# Mutational analysis of a nanobody designed against DSY2420

The target was the bacterial UPF0297 protein DSY2420: MDRLEHTMMFKSQGGDVSPQEILQQVYVALEEKGYDPINQLVGYLMSGDPVYITSHNQARSLIRKLERYELLEELVRSYLQEK

The starting nanobody, numbered sequentially along its chain, was: QWQLVESGGGLVQAGGSLRLSCTASGFTLSDYHAGWYRQTAGNEREWVAFIDDDGIPMYADSVKGRFTISRDNAKNTVYLQMNSLKPEDTAVYYCAAFPDDNFFEYHWGQGTPVTVSS

The two are predicted to dock like this:
Amino acid sequence: MDRLEHTMMFKSQGGDVSPQEILQQVYVALEEKGYDPINQLVGYLMSGDPVYITSHNQARSLIRKLERYELLEELVRSYLQEK
Amino acid sequence: QWQLVESGGGLVQAGGSLRLSCTASGFTLSDYHAGWYRQTAGNEREWVAFIDDDGIPMYADSVKGRFTISRDNAKNTVYLQMNSLKPEDTAVYYCAAFPDDNFFEYHWGQGTPVTVSS
Repeated sequence: MDRLEHTMMFKSQGGDVSPQEILQQVYVALEEKGYDPINQLVGYLMSGDPVYITSHNQARSLIRKLERYELLEELVRSYLQEK
Repeated sequence: QWQLVESGGGLVQAGGSLRLSCTASGFTLSDYHAGWYRQTAGNEREWVAFIDDDGIPMYADSVKGRFTISRDNAKNTVYLQMNSLKPEDTAVYYCAAFPDDNFFEYHWGQGTPVTVSS
């Protein structure tokens, strides 16, 4: 219900935002704008084209803080570690 | 009725410069994000540069430091200044305009060919 408020209240960020936090925030922003977040994130990772990422909630600026390689590495590591 | 028209392409020697223009008619380009793409025969279009409706530019790694995207909203036009051109930049260059919502198709131009000779 108040997911966004809950997240803001429990996590005190340091100077660096983790790749997981960036992906989560971008995912939510894409979903709020009515996109399929997986489709858009895959398009971005494959092409580098920022048109895939909404400007809503500053998601485009946020995802640009990481190189695409860093995002891919996080995803592969996360998937393999949890399986 | 809604059109984007690219111009400024041509033949240039490596190390040279070209300035591409993309003018919109039938709609207000300042309401859209804009981008430049390029395509060689037999390949998919490759993203080159993007500028949002606030004028914030972004570039593909292959052109950073050499290309500059800008917009002139009074002329309903987006530009691509291409410096230090390489033979690898040879392509047909396309302009595109994008809404920031999920309602509309992209608007594409017809393309302007650029050839960079060695």

All structures and binding outcomes described here were predicted computationally rather than measured.

## The CDR loops around target Val51 and Arg60

The first step, Asp100Gln in CDR3, weakened the modelled interaction relative to the starting design, which remained the template for further mutations. Asp100 had hydrogen-bonded to target Ser55 and formed a salt bridge with target Arg60. The variant could not be placed reliably, plausibly because neutral glutamine cannot supply that charge pairing.

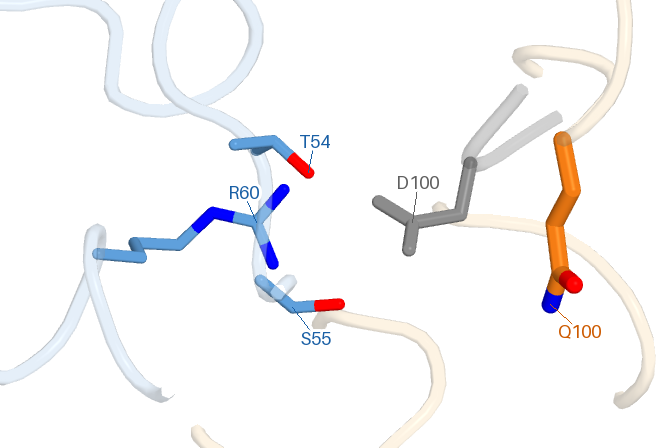
Asp100Gln is overlaid on the template's pose near target Thr54, Ser55 and Arg60, with the old side chain gray, the new one orange and target residues blue. Here and below, any dashes link polar atoms that lie close in one sampled model; only those that persist from model to model count as bonds in the text.

Phe50Pro and Asp52Leu in CDR2, with Phe98Val and Asp100Tyr in CDR3, gave a weaker modelled interaction. Binder Phe50 had rested against target Pro50, Val51 and Arg60, and binder Phe98 against Val51. Both rings disappeared along with the Asp100 charge, and no dependable pose emerged to distinguish their effects.

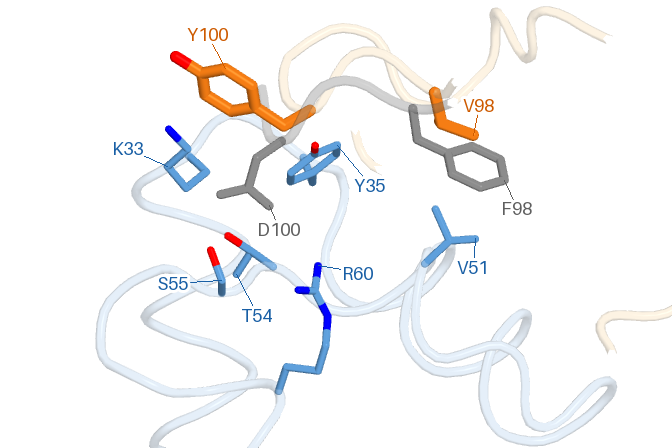
Asp100Tyr and Phe98Val are overlaid near target Val51, Ser55 and Arg60.

With His33Lys in CDR1, Phe50Asn and Asp52Glu in CDR2 and Asn102Leu in CDR3, the predicted interaction weakened. Of the replaced residues, only Phe50 had made substantial contact. Losing its hydrophobic surface was a likely cause, although the variant's placement was uncertain.

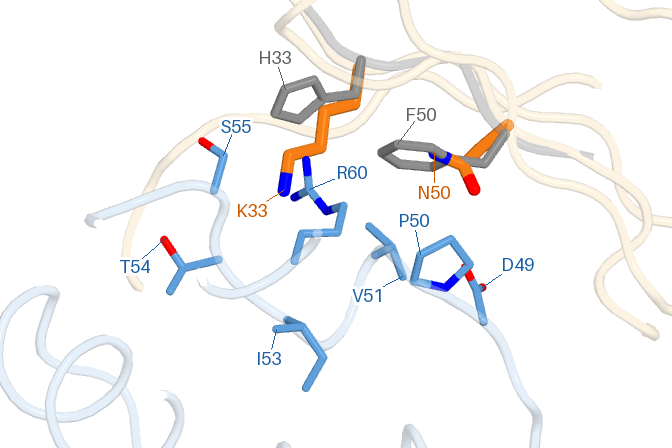
His33Lys and Phe50Asn are overlaid near target Pro50, Val51 and Arg60.

Combining Phe50Leu and Tyr59Pro in CDR2 with Phe98Arg and Asp101Gly in CDR3 made the modelled interaction far weaker. No reliable pose was found. Both rings covering target Val51 were gone, and proline and glycine may also have altered the loop conformations.

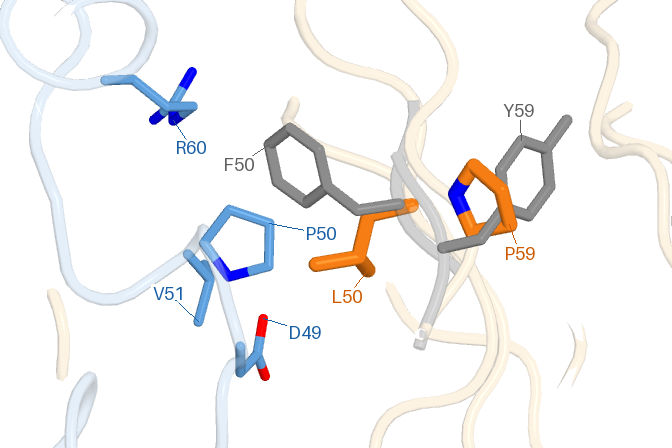
Phe50Leu and Tyr59Pro are overlaid near target Pro50, Val51 and Arg60.

Met58Asp in CDR2, with Phe98Arg, Asp101Ala and Asn102Asp, left the modelled interaction essentially unchanged, and the template was retained. In a shifted pose, Asp58 gave up methionine's packing against target Pro50 but formed salt bridges with target Arg60 and Arg64. Binder Arg98 lay against target Tyr52, while Asp100 lost its bonds to target Ser55 and Arg60. Gains and losses apparently cancelled.

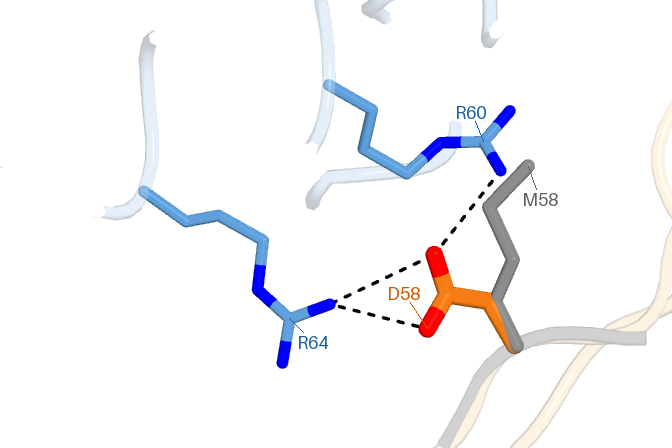
Met58Asp is shown with target Arg60 and Arg64, the template superposed on the new pose.

After His33Asn, Gly55Asp (CDR2), Asp100Glu and Asp101Ser, the predicted interaction was about as strong as before, so none was kept. Glu100 hydrogen-bonded to target Tyr35, Thr54 and Ser55, while binder Asp52 took over the salt bridge to target Arg60, which may have compensated. Binder position 55 made no lasting contact in either form.

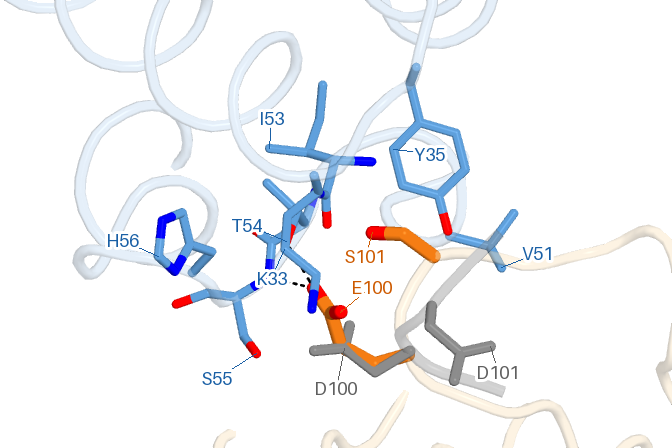
Asp100Glu and Asp101Ser are shown with target Tyr35, Thr54 and Ser55.

## CDR3 and the target's Tyr35 loop

Met58Tyr, together with Pro99Glu, Asp101Ser and Phe103Leu in CDR3, strengthened the modelled interaction, and this variant became the template. Tyr58 preserved the packing against target Pro50, Arg60 and Arg64. Leu103 reached target Tyr35 and Gln40, where phenylalanine had made no stable contact, and Ser101 both bonded to and packed against Tyr35. Binder Asp100 exchanged its salt bridge for hydrogen bonds to target Tyr35 and Thr54. Fuller coverage of the Tyr35 ring may have helped, but no mutation was isolated.

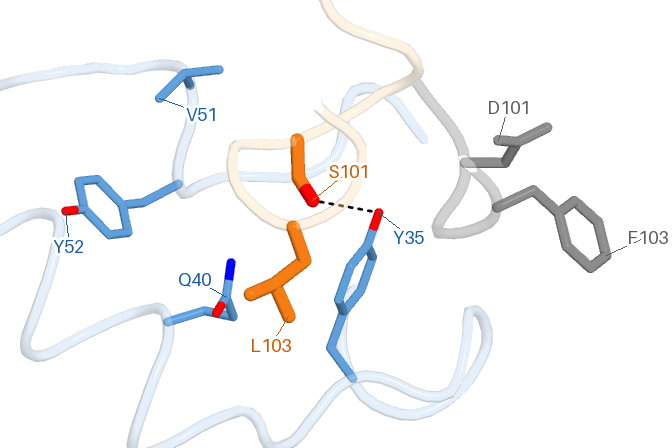
Asp101Ser and Phe103Leu are shown with target Tyr35 and Gln40, the earlier binder superposed on the new pose.

Asn102Asp alone produced a weaker modelled interaction. In the template, Asn102 had hydrogen-bonded to target Gln40 and the Val51 backbone, and packed against target Val51 and Tyr52. Aspartate instead made only a backbone hydrogen bond to target Tyr35. A charged group lacking the amide's hydrogen-bond donor probably suited this partly hydrophobic site less well.

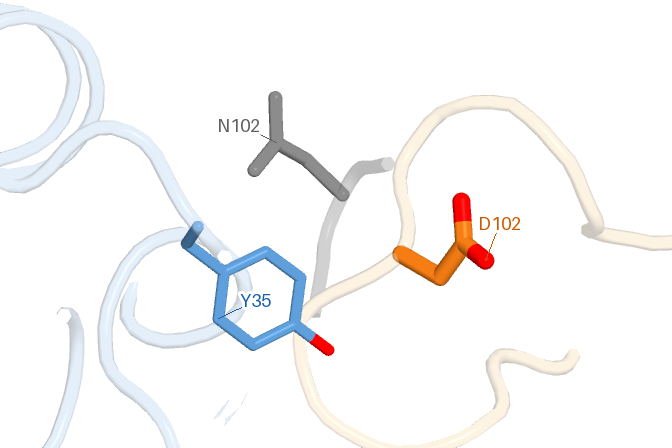
Asn102Asp is shown beside target Tyr35.

The next step paired Glu105Arg with Tyr106Pro at the end of CDR3; the predicted interaction grew stronger, and both entered the template. Neither position touched the target consistently before or after. Binder Asp100, however, gained a salt bridge with target Lys33 and packing against target Ser55, while Ser101 and Leu103 lost some packing. The benefit was presumably indirect, through the shape of the loop.

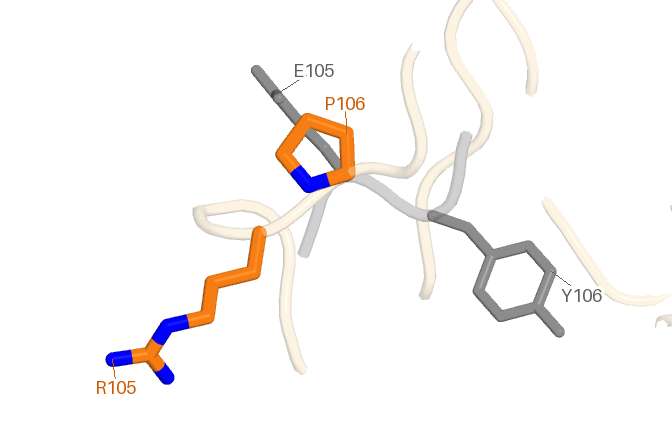
Glu105Arg and Tyr106Pro are shown with no target residue close enough to draw.

Glu99Met weakened the modelled interaction sharply. Glutamate had only grazed target Tyr35, and methionine found no stable partner. In CDR2, the backbone of binder Pro57 lost its hydrogen bond to target Arg64, but the contacts did not readily explain so large an effect.

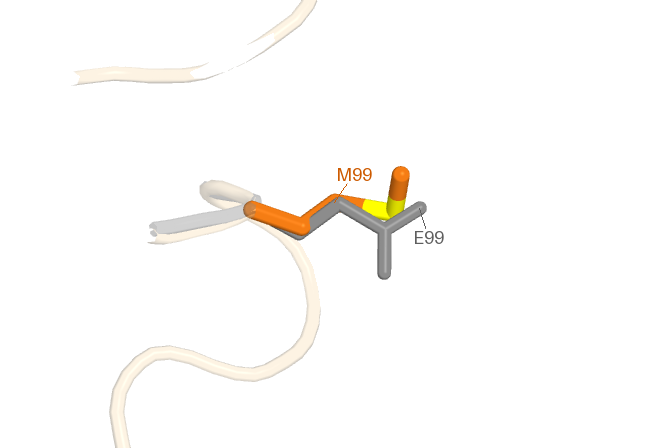
Glu99Met is shown without any target residue in drawing range.

Pro57Trp, Asn102Met, Leu103Asn and Phe104Met together yielded a much weaker predicted interaction. The backbone bond from binder position 57 to target Arg64 was lost, as were those from 102 and 103 to target Tyr35. The packing of Leu103 and Phe104 around Tyr35 also vanished, suggesting that this stretch of CDR3 had loosened from the surface.

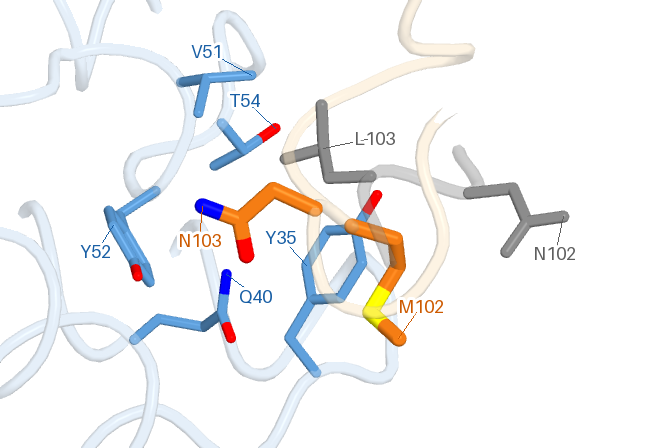
Leu103Asn and Asn102Met are shown with target Tyr35, Gln40 and Val51.

## The target's basic residues and the Gln40 edge

When His33Ser was combined with Asp100Gln, the modelled interaction became far weaker. Binder His33 had leaned on target Arg60, and Asp100 had bridged target Lys33 and Arg60 while hydrogen-bonding to Tyr35, Thr54 and Ser55. The variant had no trustworthy pose, consistent with a need for negative charge at 100, although His33Ser may have contributed.

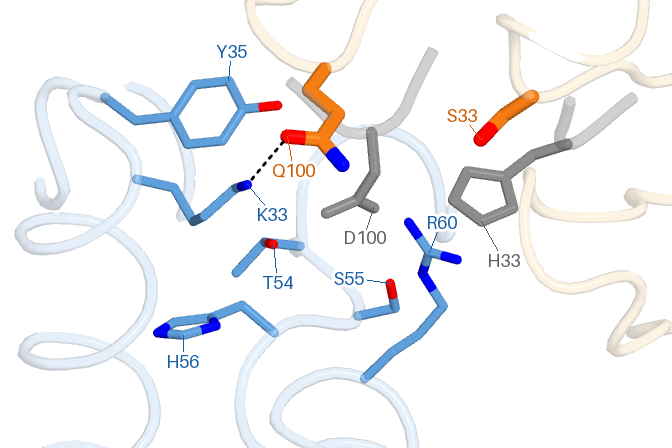
Asp100Gln and His33Ser are shown with target Lys33, Thr54, Ser55 and Arg60.

Tyr58Glu, Asp100Glu, Ser101Ala and Phe104Asp reduced the strength of the predicted interaction. Glu100 kept most of aspartate's partners but not target Lys33. Ala101 lost the backbone bond to target Tyr35, and Asp104 made no lasting contact. New salt bridges from binder Glu58 and Asp52 to target Arg64 evidently did not offset these losses and that of the Pro57 bond.

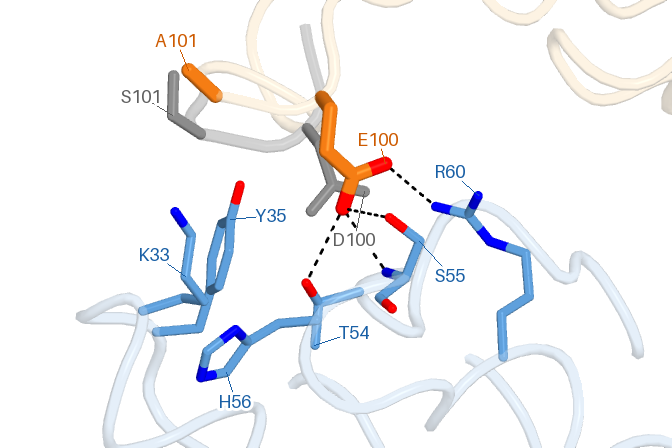
Asp100Glu and Ser101Ala are shown with target Lys33, Tyr35 and Arg60.

Glu99Val with Phe104Tyr left the modelled interaction much weaker. Phe104 had lain against target Tyr35 and Gln40, but the added hydroxyl could not be assessed because the variant's position was unresolved. Given the Glu99Met result, losing the glutamate may have been sufficient.

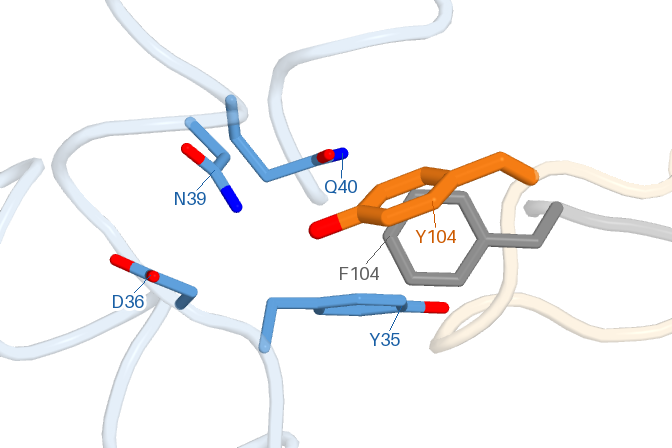
Phe104Tyr is overlaid near target Tyr35 and Gln40.

The single mutation Tyr58Gln greatly weakened the predicted interaction. Glutamine still touched target Pro50 and Arg64 but no longer Arg60, and binder Pro57 lost its bond to Arg64. A broad, less polar side chain probably fitted better against the proline ring and the arginines' aliphatic stems.

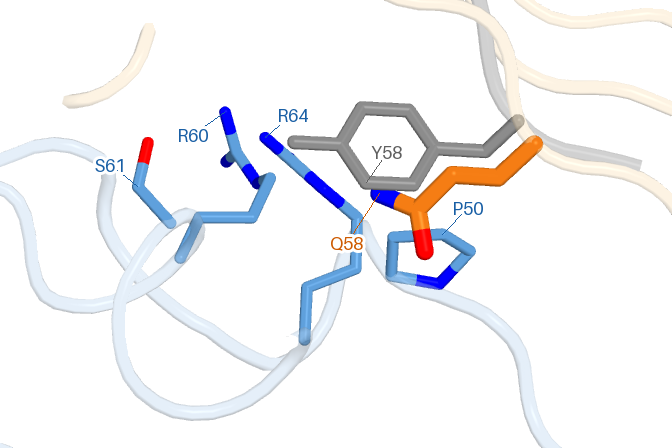
Tyr58Gln is shown with target Pro50, Arg60 and Arg64.

With Phe104Asn, the modelled interaction became stronger, and the mutation joined the template. Asparagine only brushed target Tyr35 and Gln40, where the ring had packed, but neighbouring Leu103 gained contact with target Thr54. Removing the ring may have let the leucine settle more closely.

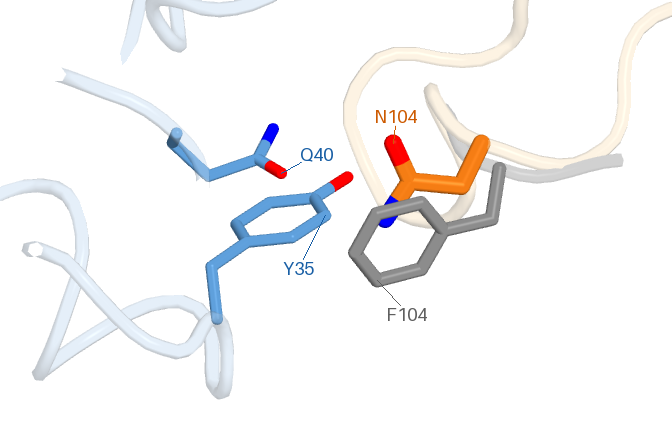
Phe104Asn is shown with target Tyr35 and Gln40.

Asp100Ala and Ser101Ile resulted in a far weaker modelled interaction. The variant had no credible placement. Alanine could not reproduce aspartate's salt bridges or side-chain hydrogen bonds, the likelier cause, though bulky isoleucine may also have disturbed the backbone bond from position 101 to target Tyr35.

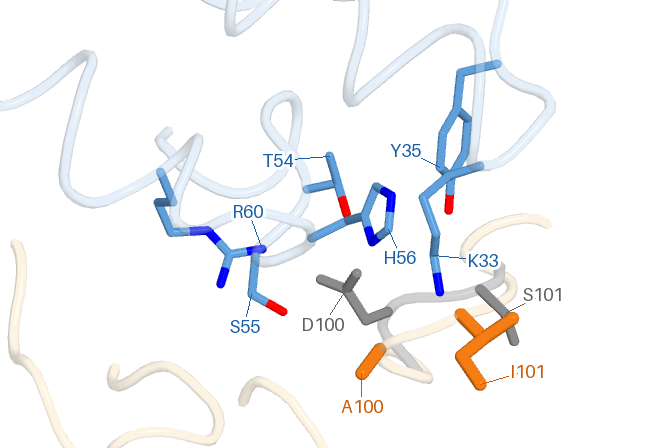
Asp100Ala and Ser101Ile are overlaid near target Lys33, Tyr35 and Arg60.

## The interface as a whole

The best design carried Met58Tyr, Pro99Glu, Asp101Ser, Phe103Leu, Phe104Asn, Glu105Arg and Tyr106Pro. Its interface was predicted with confidence, and its modelled interaction was far stronger than that of the starting design.

Its sequence was: QWQLVESGGGLVQAGGSLRLSCTASGFTLSDYHAGWYRQTAGNEREWVAFIDDDGIPYYADSVKGRFTISRDNAKNTVYLQMNSLKPEDTAVYYCAAFEDSNLNRPHWGQGTPVTVSS

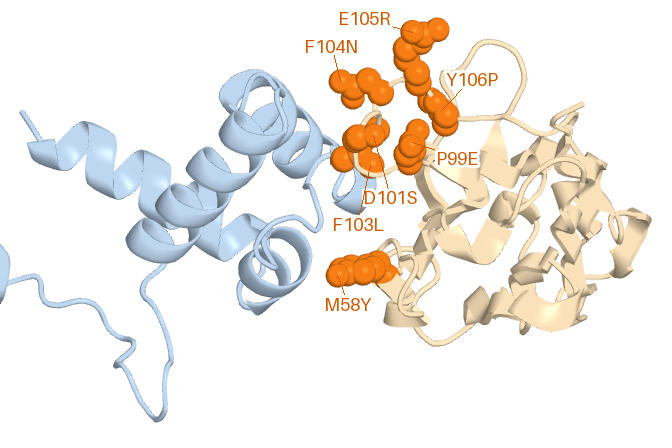
The final complex is shown with the target pale blue, the binder pale orange and side chains differing from the start as orange spheres.

The predictions favored an acid at binder position 100, preferably aspartate, between target Lys33 and Arg60 and within hydrogen-bonding reach of Thr54 and Ser55. They also favored a CDR3 whose backbone at 100 to 103 bonded to target Tyr35, with Leu103 covering target Tyr35, Val51 and Thr54. Glu99, Asn104 and the Arg105–Pro106 pair were preferred despite little direct contact, possibly because they shaped that loop.

The preferred binder also covered the target's Gly48 to Val51 stretch with aromatic side chains: Phe50, Tyr58 and Phe98, alongside framework Tyr37 and Trp47, which were never varied. Binder His33 engaged target Arg60, and the Pro57 backbone held target Arg64.

Single mutations argued against glutamine at binder positions 58 or 100, methionine at 99 and aspartate at 102. Every variant lacking Phe50 or an acid at 100 was also predicted to bind more weakly, although Phe50 was only ever changed in combination with other residues.